Mutating a nanobody against a bacterial tyrosine phosphatase domain protein

The target was a tyrosine specific protein phosphatases domain-containing protein from the Terrabacteria group, modelled with this sequence: MAAHGCAIANSYWVLPGRFLAGRYPCSVDEDEACGRLRWLLEQGIDFLIDLTEAGEAGLVPYTALLSKEAAGVRREVSHTRLSIPDMCTPSPRQMRRILDKLDEALQLGRTVYLHCYGGIGRTGTVVGCYLVRHGMSGPQAIAQIAQWRSLTPDGWKPSPETRPQTDLVLRWAQLD

The binder was a nanobody (VHH) that began as: EVQLVESGGGLVQAGGSLRLSCVASGITISDNLLAWYRQPPGNERDWVATIYDDEPVLADSVKGRFTVSRDNAKNTLYLQMNSLEPEDTATYYCWDFWERIWGQGTLVTVSS

A model of the two together, with the target as the first chain:
């Protein structure tokens, strides 16, 4: 019996079919973790940008489980950690590095999943700066994230999570 | 010490209009990133509108019917709601991204 994936709540498409953003795709419950990772593979995800720090908040690493699920469906996936400490804001240099990696992956035809722990603070900061890099004003970027997140269970929590994170998005046109 | 207070809610018939106010105290909101959210009965809060540096952005569900503005002299954020529908029934909250605070909310009930 083939098991189908379970959609990751609090995920949203930044570029439909190409760039998905959201929360940490794993949990302590292995069946839930497998379901979420399988769902990512079903969406075509083959490149993950992980904004969490190794060992953050006791999070269970998912890379071995992801490789196993990918091998089971004959898919190759890549995982890159570009960590930002939780509740912190990356420097402009760090943000440029993340955005360059994201743009490179997309230009090479990869389908990207970008995540932090909750999918709100660090993820929202990167998505916001991405949108600004690609032509939105800071206010437009923050509003666009709110619009996408309105379809998610945690959409009532404004994104990004901190004032410095929000300020980085608002100022990104001048800092990029 | 910092407070946001919404007012202007009430009962209105479908097709009607209301203007909500969010008065800030303890801070000056003139350059803040501000938003309106609403919480329909039995649901979570949902984004309605954002304004920064007088650049407003509205949710698709309210575009063309709602407008958002700010009066810096009165330290007040406004939400003008026109062509109200029963689906607009909710408690409306203002949010300040800088101070990370919510107001207490004001109830809008739209009767059919």
């Amino acid at each position: 019996m083939a098991a189908h994936g379970c959609a990751i709540a609090n995920s949203y498409w930044v570029l439909p079919g190409r760039f998905l953003a959201g929360r940490y795709p794993c949990s302590v419950d292995e069946d839930e973790a497998c379901g979420r990772l399988r769902w990512l593979l079903e969406q075509g995800i083959d490149f993950l940008i992980d904004l969490t720090e190794a060992g953050e908040a006791g999070l269970v690493p998912y890379t071995a489980l992801l490789s196993k699920e990918a091998a089971g469906v004959r898919r190759e996936v890549s995982h890159t950690r570009l960590s930002i400490p939780d509740m912190c804001t990356p420097s402009p240099r760090q943000m440029r590095r993340i955005l360059d990696k994201l743009d490179e992956a997309l230009q090479l035809g990869r389908t990207v999943y970008l995540h932090c722990y909750g999918g709100i603070g660090r993820t929202g900061t990167v998505v916001g700066c991405y949108l600004v890099r690609h032509g939105m004003s800071g206010p437009q970027a923050i509003a666009q994230i709110a619009q996408w997140r309105s379809l998610t269970p945690d959409g009532w929590k404004p994104s990004p999570e901190t004032r410095p994170q929000t300020d980085l998005v608002l100022r990104w046109a001048q800092l990029d | 010490e910092v407070q946001l207070v919404e007012s202007g809610g009430g009962l209105v018939q479908a097709g009607g209009s209301l203007r909500l106010s969010c008065v800030a105290s303890g801070i000056t909101i003139s350059d803040n990133l501000l938003a309106w959210y609403r919480q329909p009965p039995g649901n979570e809060r949902d984004w309605v509108a954002t304004i920064y540096d007088d650049e407003p952005v509205l949710a698709d569900s309210v575009k063309g019917r709602f407008t958002v503005s700010r009066d810096n002299a009165k330290n007040t954020l406004y939400l003008q709601m026109n062509s109200l529908e029963p689906e607009d029934t909710a408690t409306y909250y203002c949010w300040d991204f800088w101070e990370r605070i919510w107001g207490q909310g004001t109830l809008v009930t739209v009767s059919s």

The site combined a helical surface of the target, including Pro139, Ile142, Ala143, Thr166 and Leu170, with a loop carrying Trp156, Pro158 and Glu161. The nanobody's CDR2 sat by target Pro139, while its CDR3 reached from the loop to the helix bearing Thr166. Its framework contributed too, with Trp47 against target Ala143, Ala146 and Gln147, and Glu44 and Arg45 against target Trp156. Numbering is sequential along each chain and follows no antibody scheme.

All structures and changes in binding here were computed, and none was measured. Each mutant was made from and compared with the baseline, meaning the best design up to that point, and all mutations were in the binder.

1. Y52N/W95H/R100T was predicted to bind far more weakly than the starting design. Binder Tyr52 had rested on target Pro139 and Leu170, Trp95 on Pro158, and Arg100 had hydrogen-bonded to the backbone of Pro160 and Glu161. With all three side chains made smaller, the nanobody could not be placed reliably, and the loss could not be assigned to any one mutation.

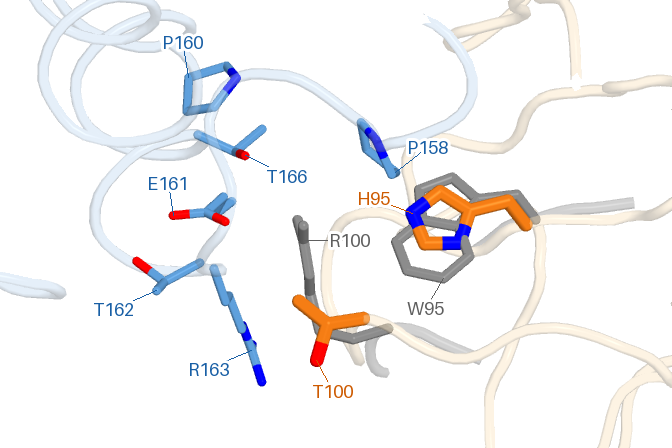
R100T and W95H near target Pro158, Pro160 and Glu161, with old side chains in gray, new ones in orange and target residues in blue. Only one of the repeated predictions is pictured each time, with dashes for its possible hydrogen bonds; the description keeps to bonds found in a majority of the models.

2. With R100Q alone, predicted affinity fell sharply. Binder Gln100 kept the hydrogen bond to the backbone of target Glu161, but lost the one to Pro160 and the packing against Glu161 and Thr162. Arginine's greater length and extra donor groups probably let it hold more of this loop.

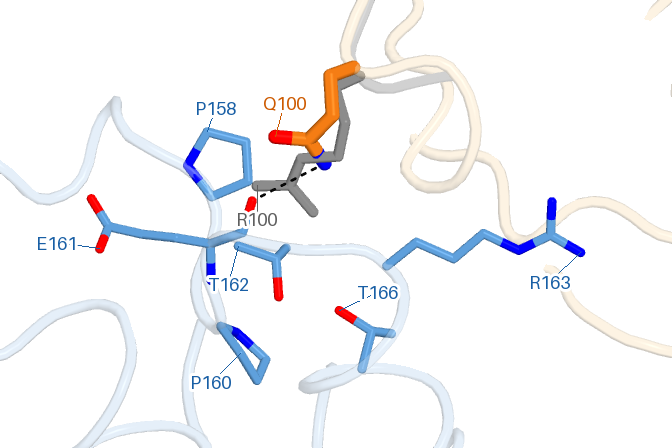
R100Q beside target Pro160, Glu161 and Thr162.

3. F97P was expected to hurt binding badly. The ring of binder Phe97 had sat among target Ile142, Pro158 and Thr166, where the helices and loop meet, and the mutant gave no trustworthy model of the complex. Proline would leave much of that space empty and might also distort the CDR3 backbone.

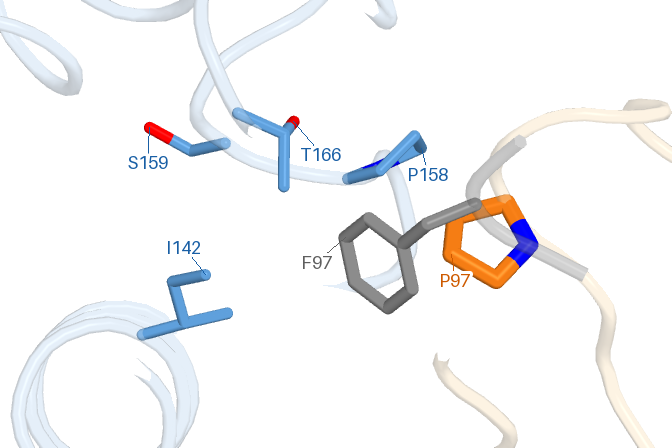
F97P among target Ile142, Pro158 and Thr166.

4. W98R was predicted to diminish binding. Binder Trp98 had lain across target Arg163, Thr166 and Leu170. The arginine still touched Leu170 and formed a salt bridge with target Asp167, but brought its positive charge close to Arg163. Other contacts shifted: binder Glu99 gained a salt bridge to Arg163, for instance, while binder Glu55 lost its hydrogen bond to target Ser137. The new ion pairs apparently did not repay the repulsion and the missing indole.

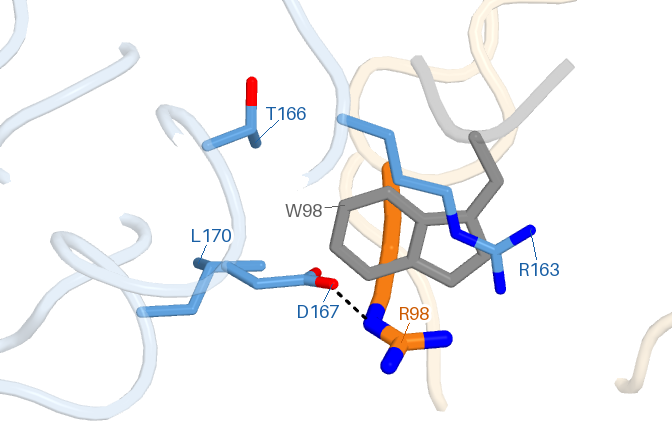
W98R with target Arg163, Thr166, Asp167 and Leu170.

5. Predicted affinity dropped steeply with F97L. No dependable pose emerged to show what became of the contacts with target Ile142, Pro158 and Thr166. Leucine is hydrophobic and lacks proline's backbone restrictions, so the result suggested a need for a broad, flat ring here.

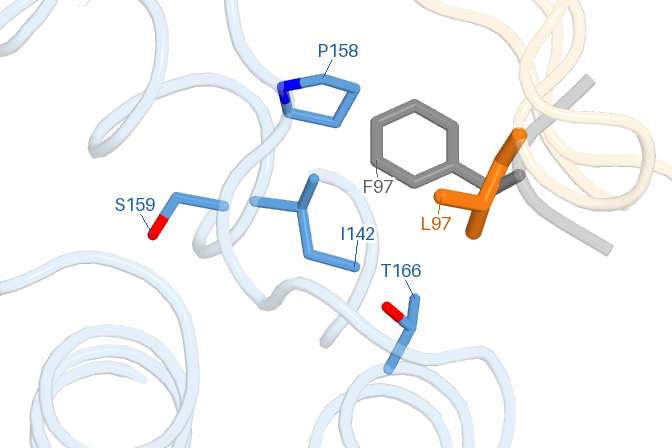
F97L alongside target Ile142, Pro158 and Thr166.

6. W95Y/F97W/R100N was predicted to bind more tightly and became the baseline. Binder Tyr95 took over the contact with target Pro158, and Trp97 set a larger ring against Ile142, Pro158 and Thr166. Binder Asn100 made no lasting contact, and framework Tyr37 lost its contact with Pro158. Better filling at position 97 may have outweighed the loss of arginine's hydrogen bonds, but this mutant could not separate the three mutations.

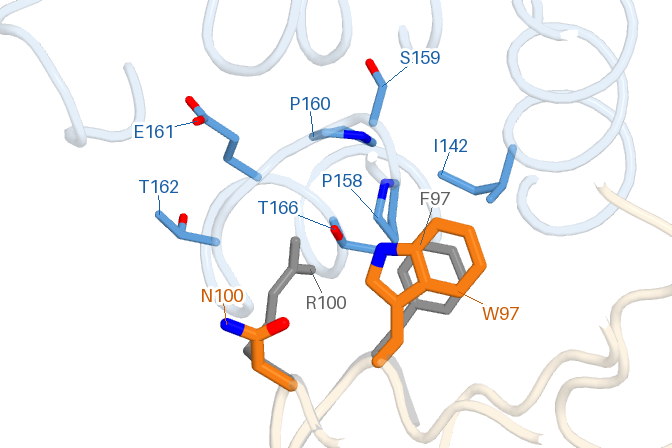
F97W and R100N near target Ile142, Pro158, Glu161 and Thr166.

7. Y52F lowered predicted affinity relative to the new baseline. Binder Phe52 lay on target Pro139 and Leu170 just as the tyrosine had, so the contacts did not explain the cost of removing the hydroxyl.

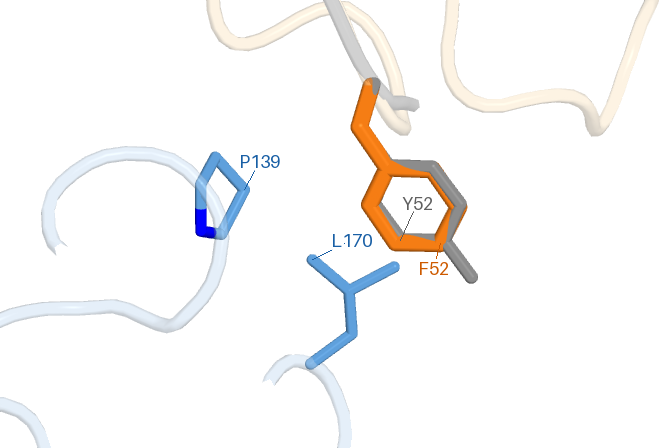
Y52F beside target Pro139 and Leu170.

8. The W97Y mutant was predicted to bind more weakly. Binder Tyr97 retained target Ile142 and Pro158 but no longer met Thr166. In the framework, Tyr37 regained target Pro158 and Asp60 stopped packing against Gln147. The single ring seemed to span this junction less well than the indole.

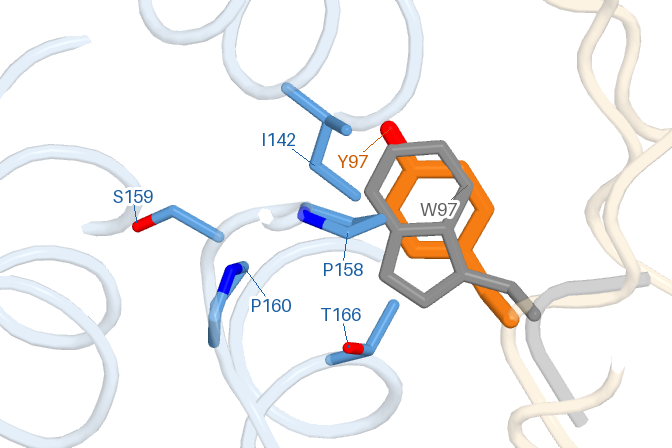
W97Y among target Ile142, Pro158 and Thr166.

9. N100Q was predicted to boost binding and was carried forward. Where binder Asn100 had found no steady partner, Gln100 hydrogen-bonded to the backbone of target Glu161, probably because the extra methylene brought its amide within reach. Glutamine had fared much worse than arginine in mutant 2, but here it was compared with asparagine, and in an altered CDR3.

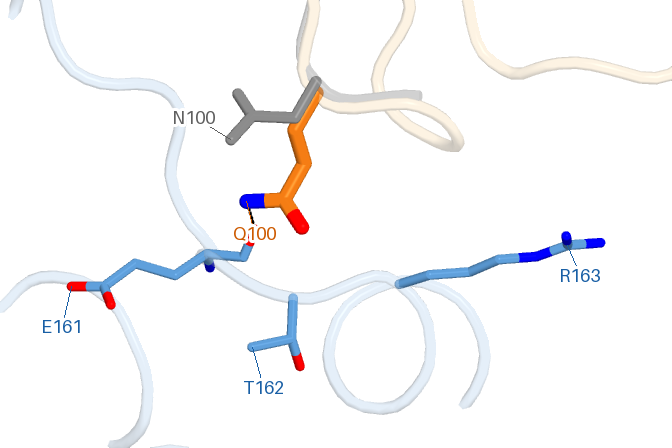
N100Q next to target Glu161, Thr162 and Arg163.

10. For E55V/Y95V/Q100Y, predicted affinity fell a long way. In the baseline, binder Glu55 hydrogen-bonded to target Ser137 and leaned on Pro139, Tyr95 covered Pro158, and Gln100 bonded to the Glu161 backbone. Replacing two polar side chains and a ring together left the binding mode uncertain and each mutation's share unknown.

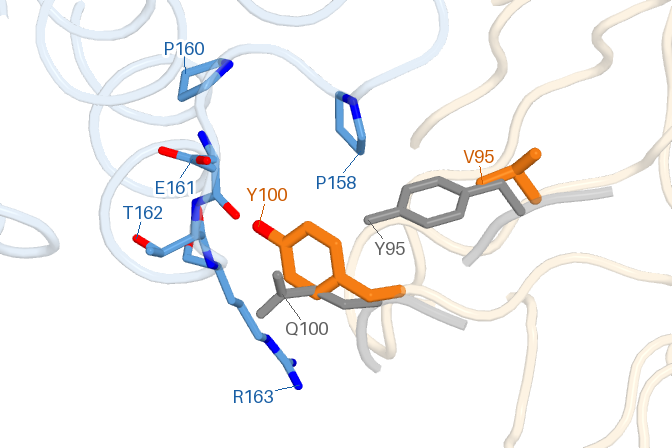
Q100Y and Y95V with target Pro158, Pro160 and Glu161.

11. Y52I was expected to hurt binding severely. Binder Tyr52 had bridged target Pro139 and Leu170, and with isoleucine the complex could not be modelled with confidence. A shorter, β-branched side chain was presumably a poor substitute for a flat ring touching both residues.

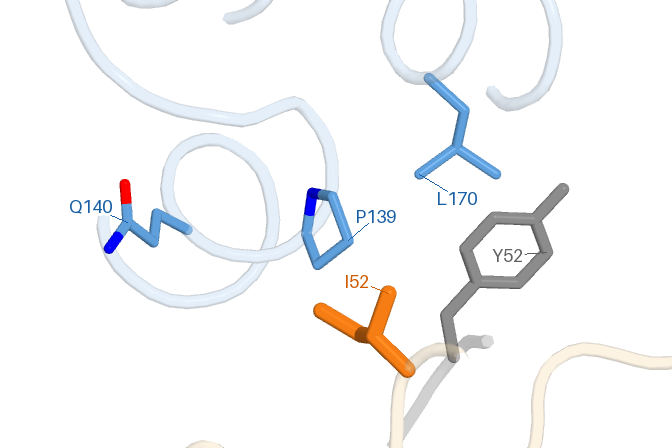
Y52I, laid onto the earlier design's pose, near target Pro139, Gln140 and Leu170.

12. E55L was predicted to diminish binding greatly. Leucine could not make the hydrogen bond that binder Glu55 had made to target Ser137, and no reliable pose showed whether it still met Pro139. This edge of the site appeared to prefer a polar partner, which would also fit the valine in mutant 10.

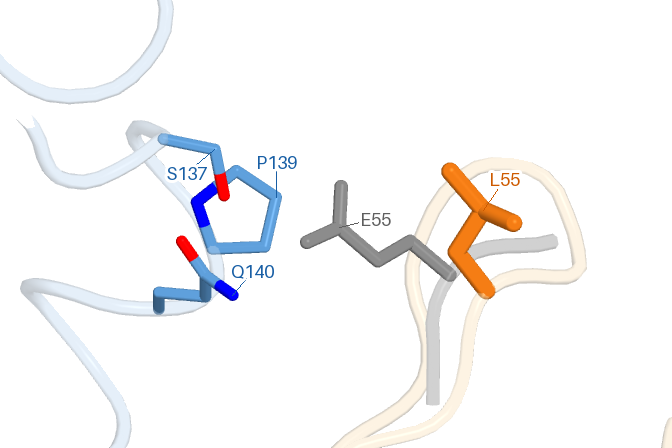
E55L beside target Ser137, Pro139 and Gln140.

13. With the reversion W97F, predicted affinity fell. In this baseline, binder Trp97 both packed against target Ile142, Pro158 and Thr166 and made hydrogen bonds to Thr166 and the Pro160 backbone. Phe97 kept only Ile142 and Pro158, and binder Asp60 lost its packing on target Gln147. This isolated a contribution from the tryptophan, plausibly through its larger surface and ring NH.

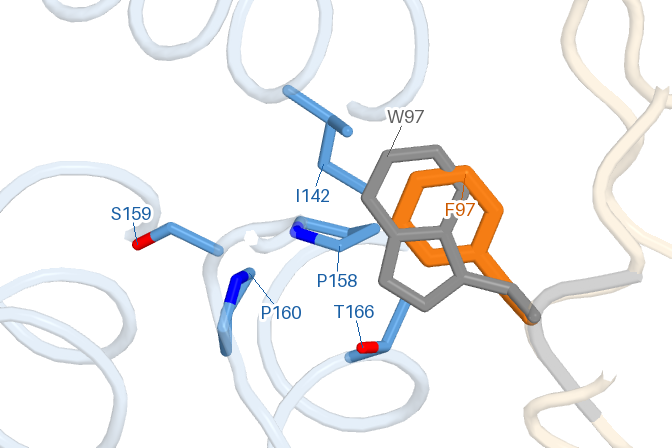
W97F among target Ile142, Pro158, Pro160 and Thr166.

14. Y95W/W98F/Q100G was predicted to bind much more weakly. Binder Trp95 stayed on target Pro158, but Phe98 held only Arg163 and Leu170, giving up Thr166, and Gly100 lost the hydrogen bond to Glu161. The losses at 98 and 100 were the likelier causes, though neither mutation was tested alone.

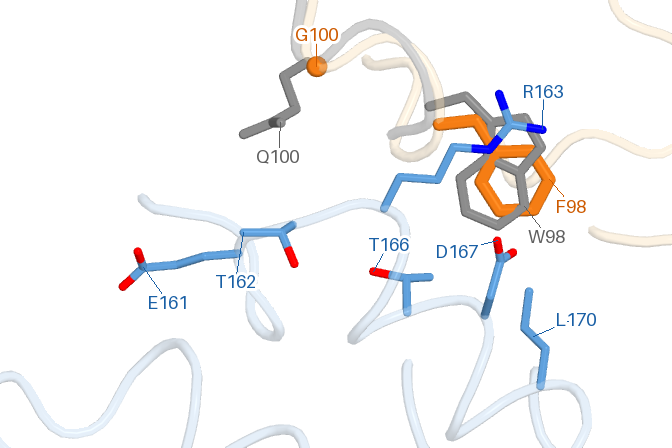
W98F and Q100G near target Glu161, Arg163, Thr166 and Leu170.

15. Predicted affinity rose with V57N, which joined the baseline. Binder Asn57 sat against target Gln140 and Ala143, as the valine had. An amide may suit the polar Gln140 better, but no new hydrogen bond appeared, and the contacts left the gain unexplained.

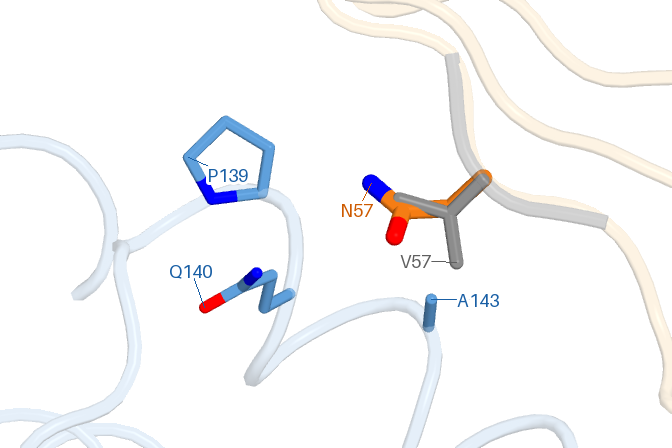
V57N next to target Pro139, Gln140 and Ala143.

16. D53E/Y95W/W97F left predicted affinity about the same, and the baseline was kept. Binder position 53 had no stable contact with either side chain, Trp95 remained on target Pro158, and Phe97 again lost both hydrogen bonds and the packing on Thr166. In the framework, Asp46 picked up target Ser150 while Tyr37 left Trp156. Since W97F alone had been unfavorable, the accompanying mutations or the presence of Asn57 may have offset its cost.

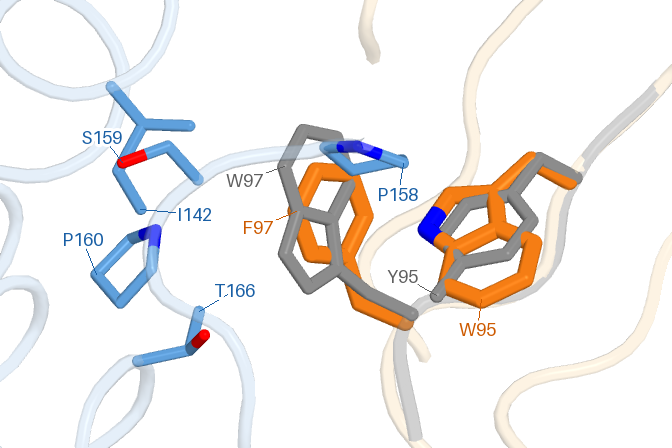
W97F and Y95W with target Ile142, Pro158, Pro160 and Thr166.

17. Y52F, made on the current baseline, produced essentially no change in predicted binding and was not adopted. Either ring lay against target Pro139 and Leu170. Taken with mutant 7, this suggested that the hydroxyl's value depended on the rest of the binder, in a way the contacts did not reveal.

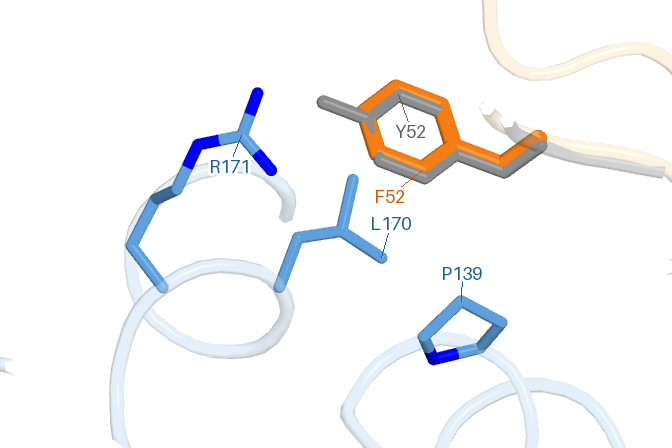
Y52F near target Pro139, Leu170 and Arg171.

The best design carried V57N/W95Y/F97W/R100Q, had a confidently modelled interface, and was predicted to bind far more tightly than the starting nanobody. Its sequence was: EVQLVESGGGLVQAGGSLRLSCVASGITISDNLLAWYRQPPGNERDWVATIYDDEPNLADSVKGRFTVSRDNAKNTLYLQMNSLEPEDTATYYCYDWWEQIWGQGTLVTVSS

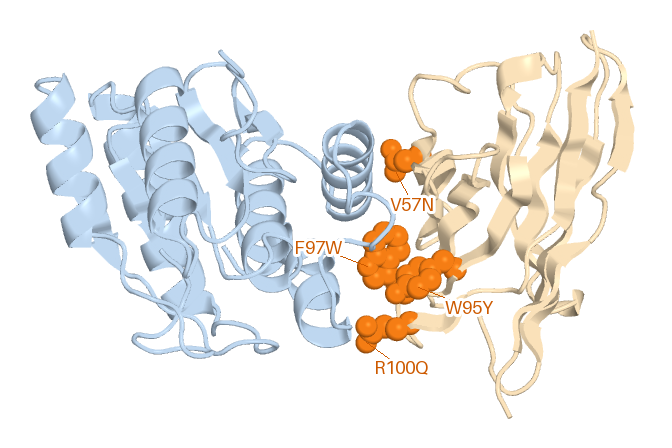
The whole final complex, with the target in pale blue, the binder in pale orange and the side chains that differ from the start as orange spheres.

Against this target, the predictions favored an aromatic center flanked by polar side chains. Tryptophan was preferred at binder position 97, where it spanned target Ile142, Pro158 and Thr166 and offered hydrogen bonds, although phenylalanine matched it in one combination. Tryptophan was also favored at 98, across target Arg163, Thr166 and Leu170. Position 95 accepted tyrosine or tryptophan against target Pro158, and position 52 called for a ring over Pro139 and Leu170, with tyrosine the safer choice.

Around that center, the predictions favored glutamate at binder position 55 for target Ser137, asparagine over valine at 57, and a donor at 100 long enough to reach the target's Glu161 backbone. Glutamine served there, and arginine had done better in the starting design. Framework Trp47, Asp60 and Trp102 also lay in the interface but were never varied. The changes to avoid were nonaromatic residues at 52 or 97, an aliphatic residue at 55, and a positive charge at 98 beside target Arg163.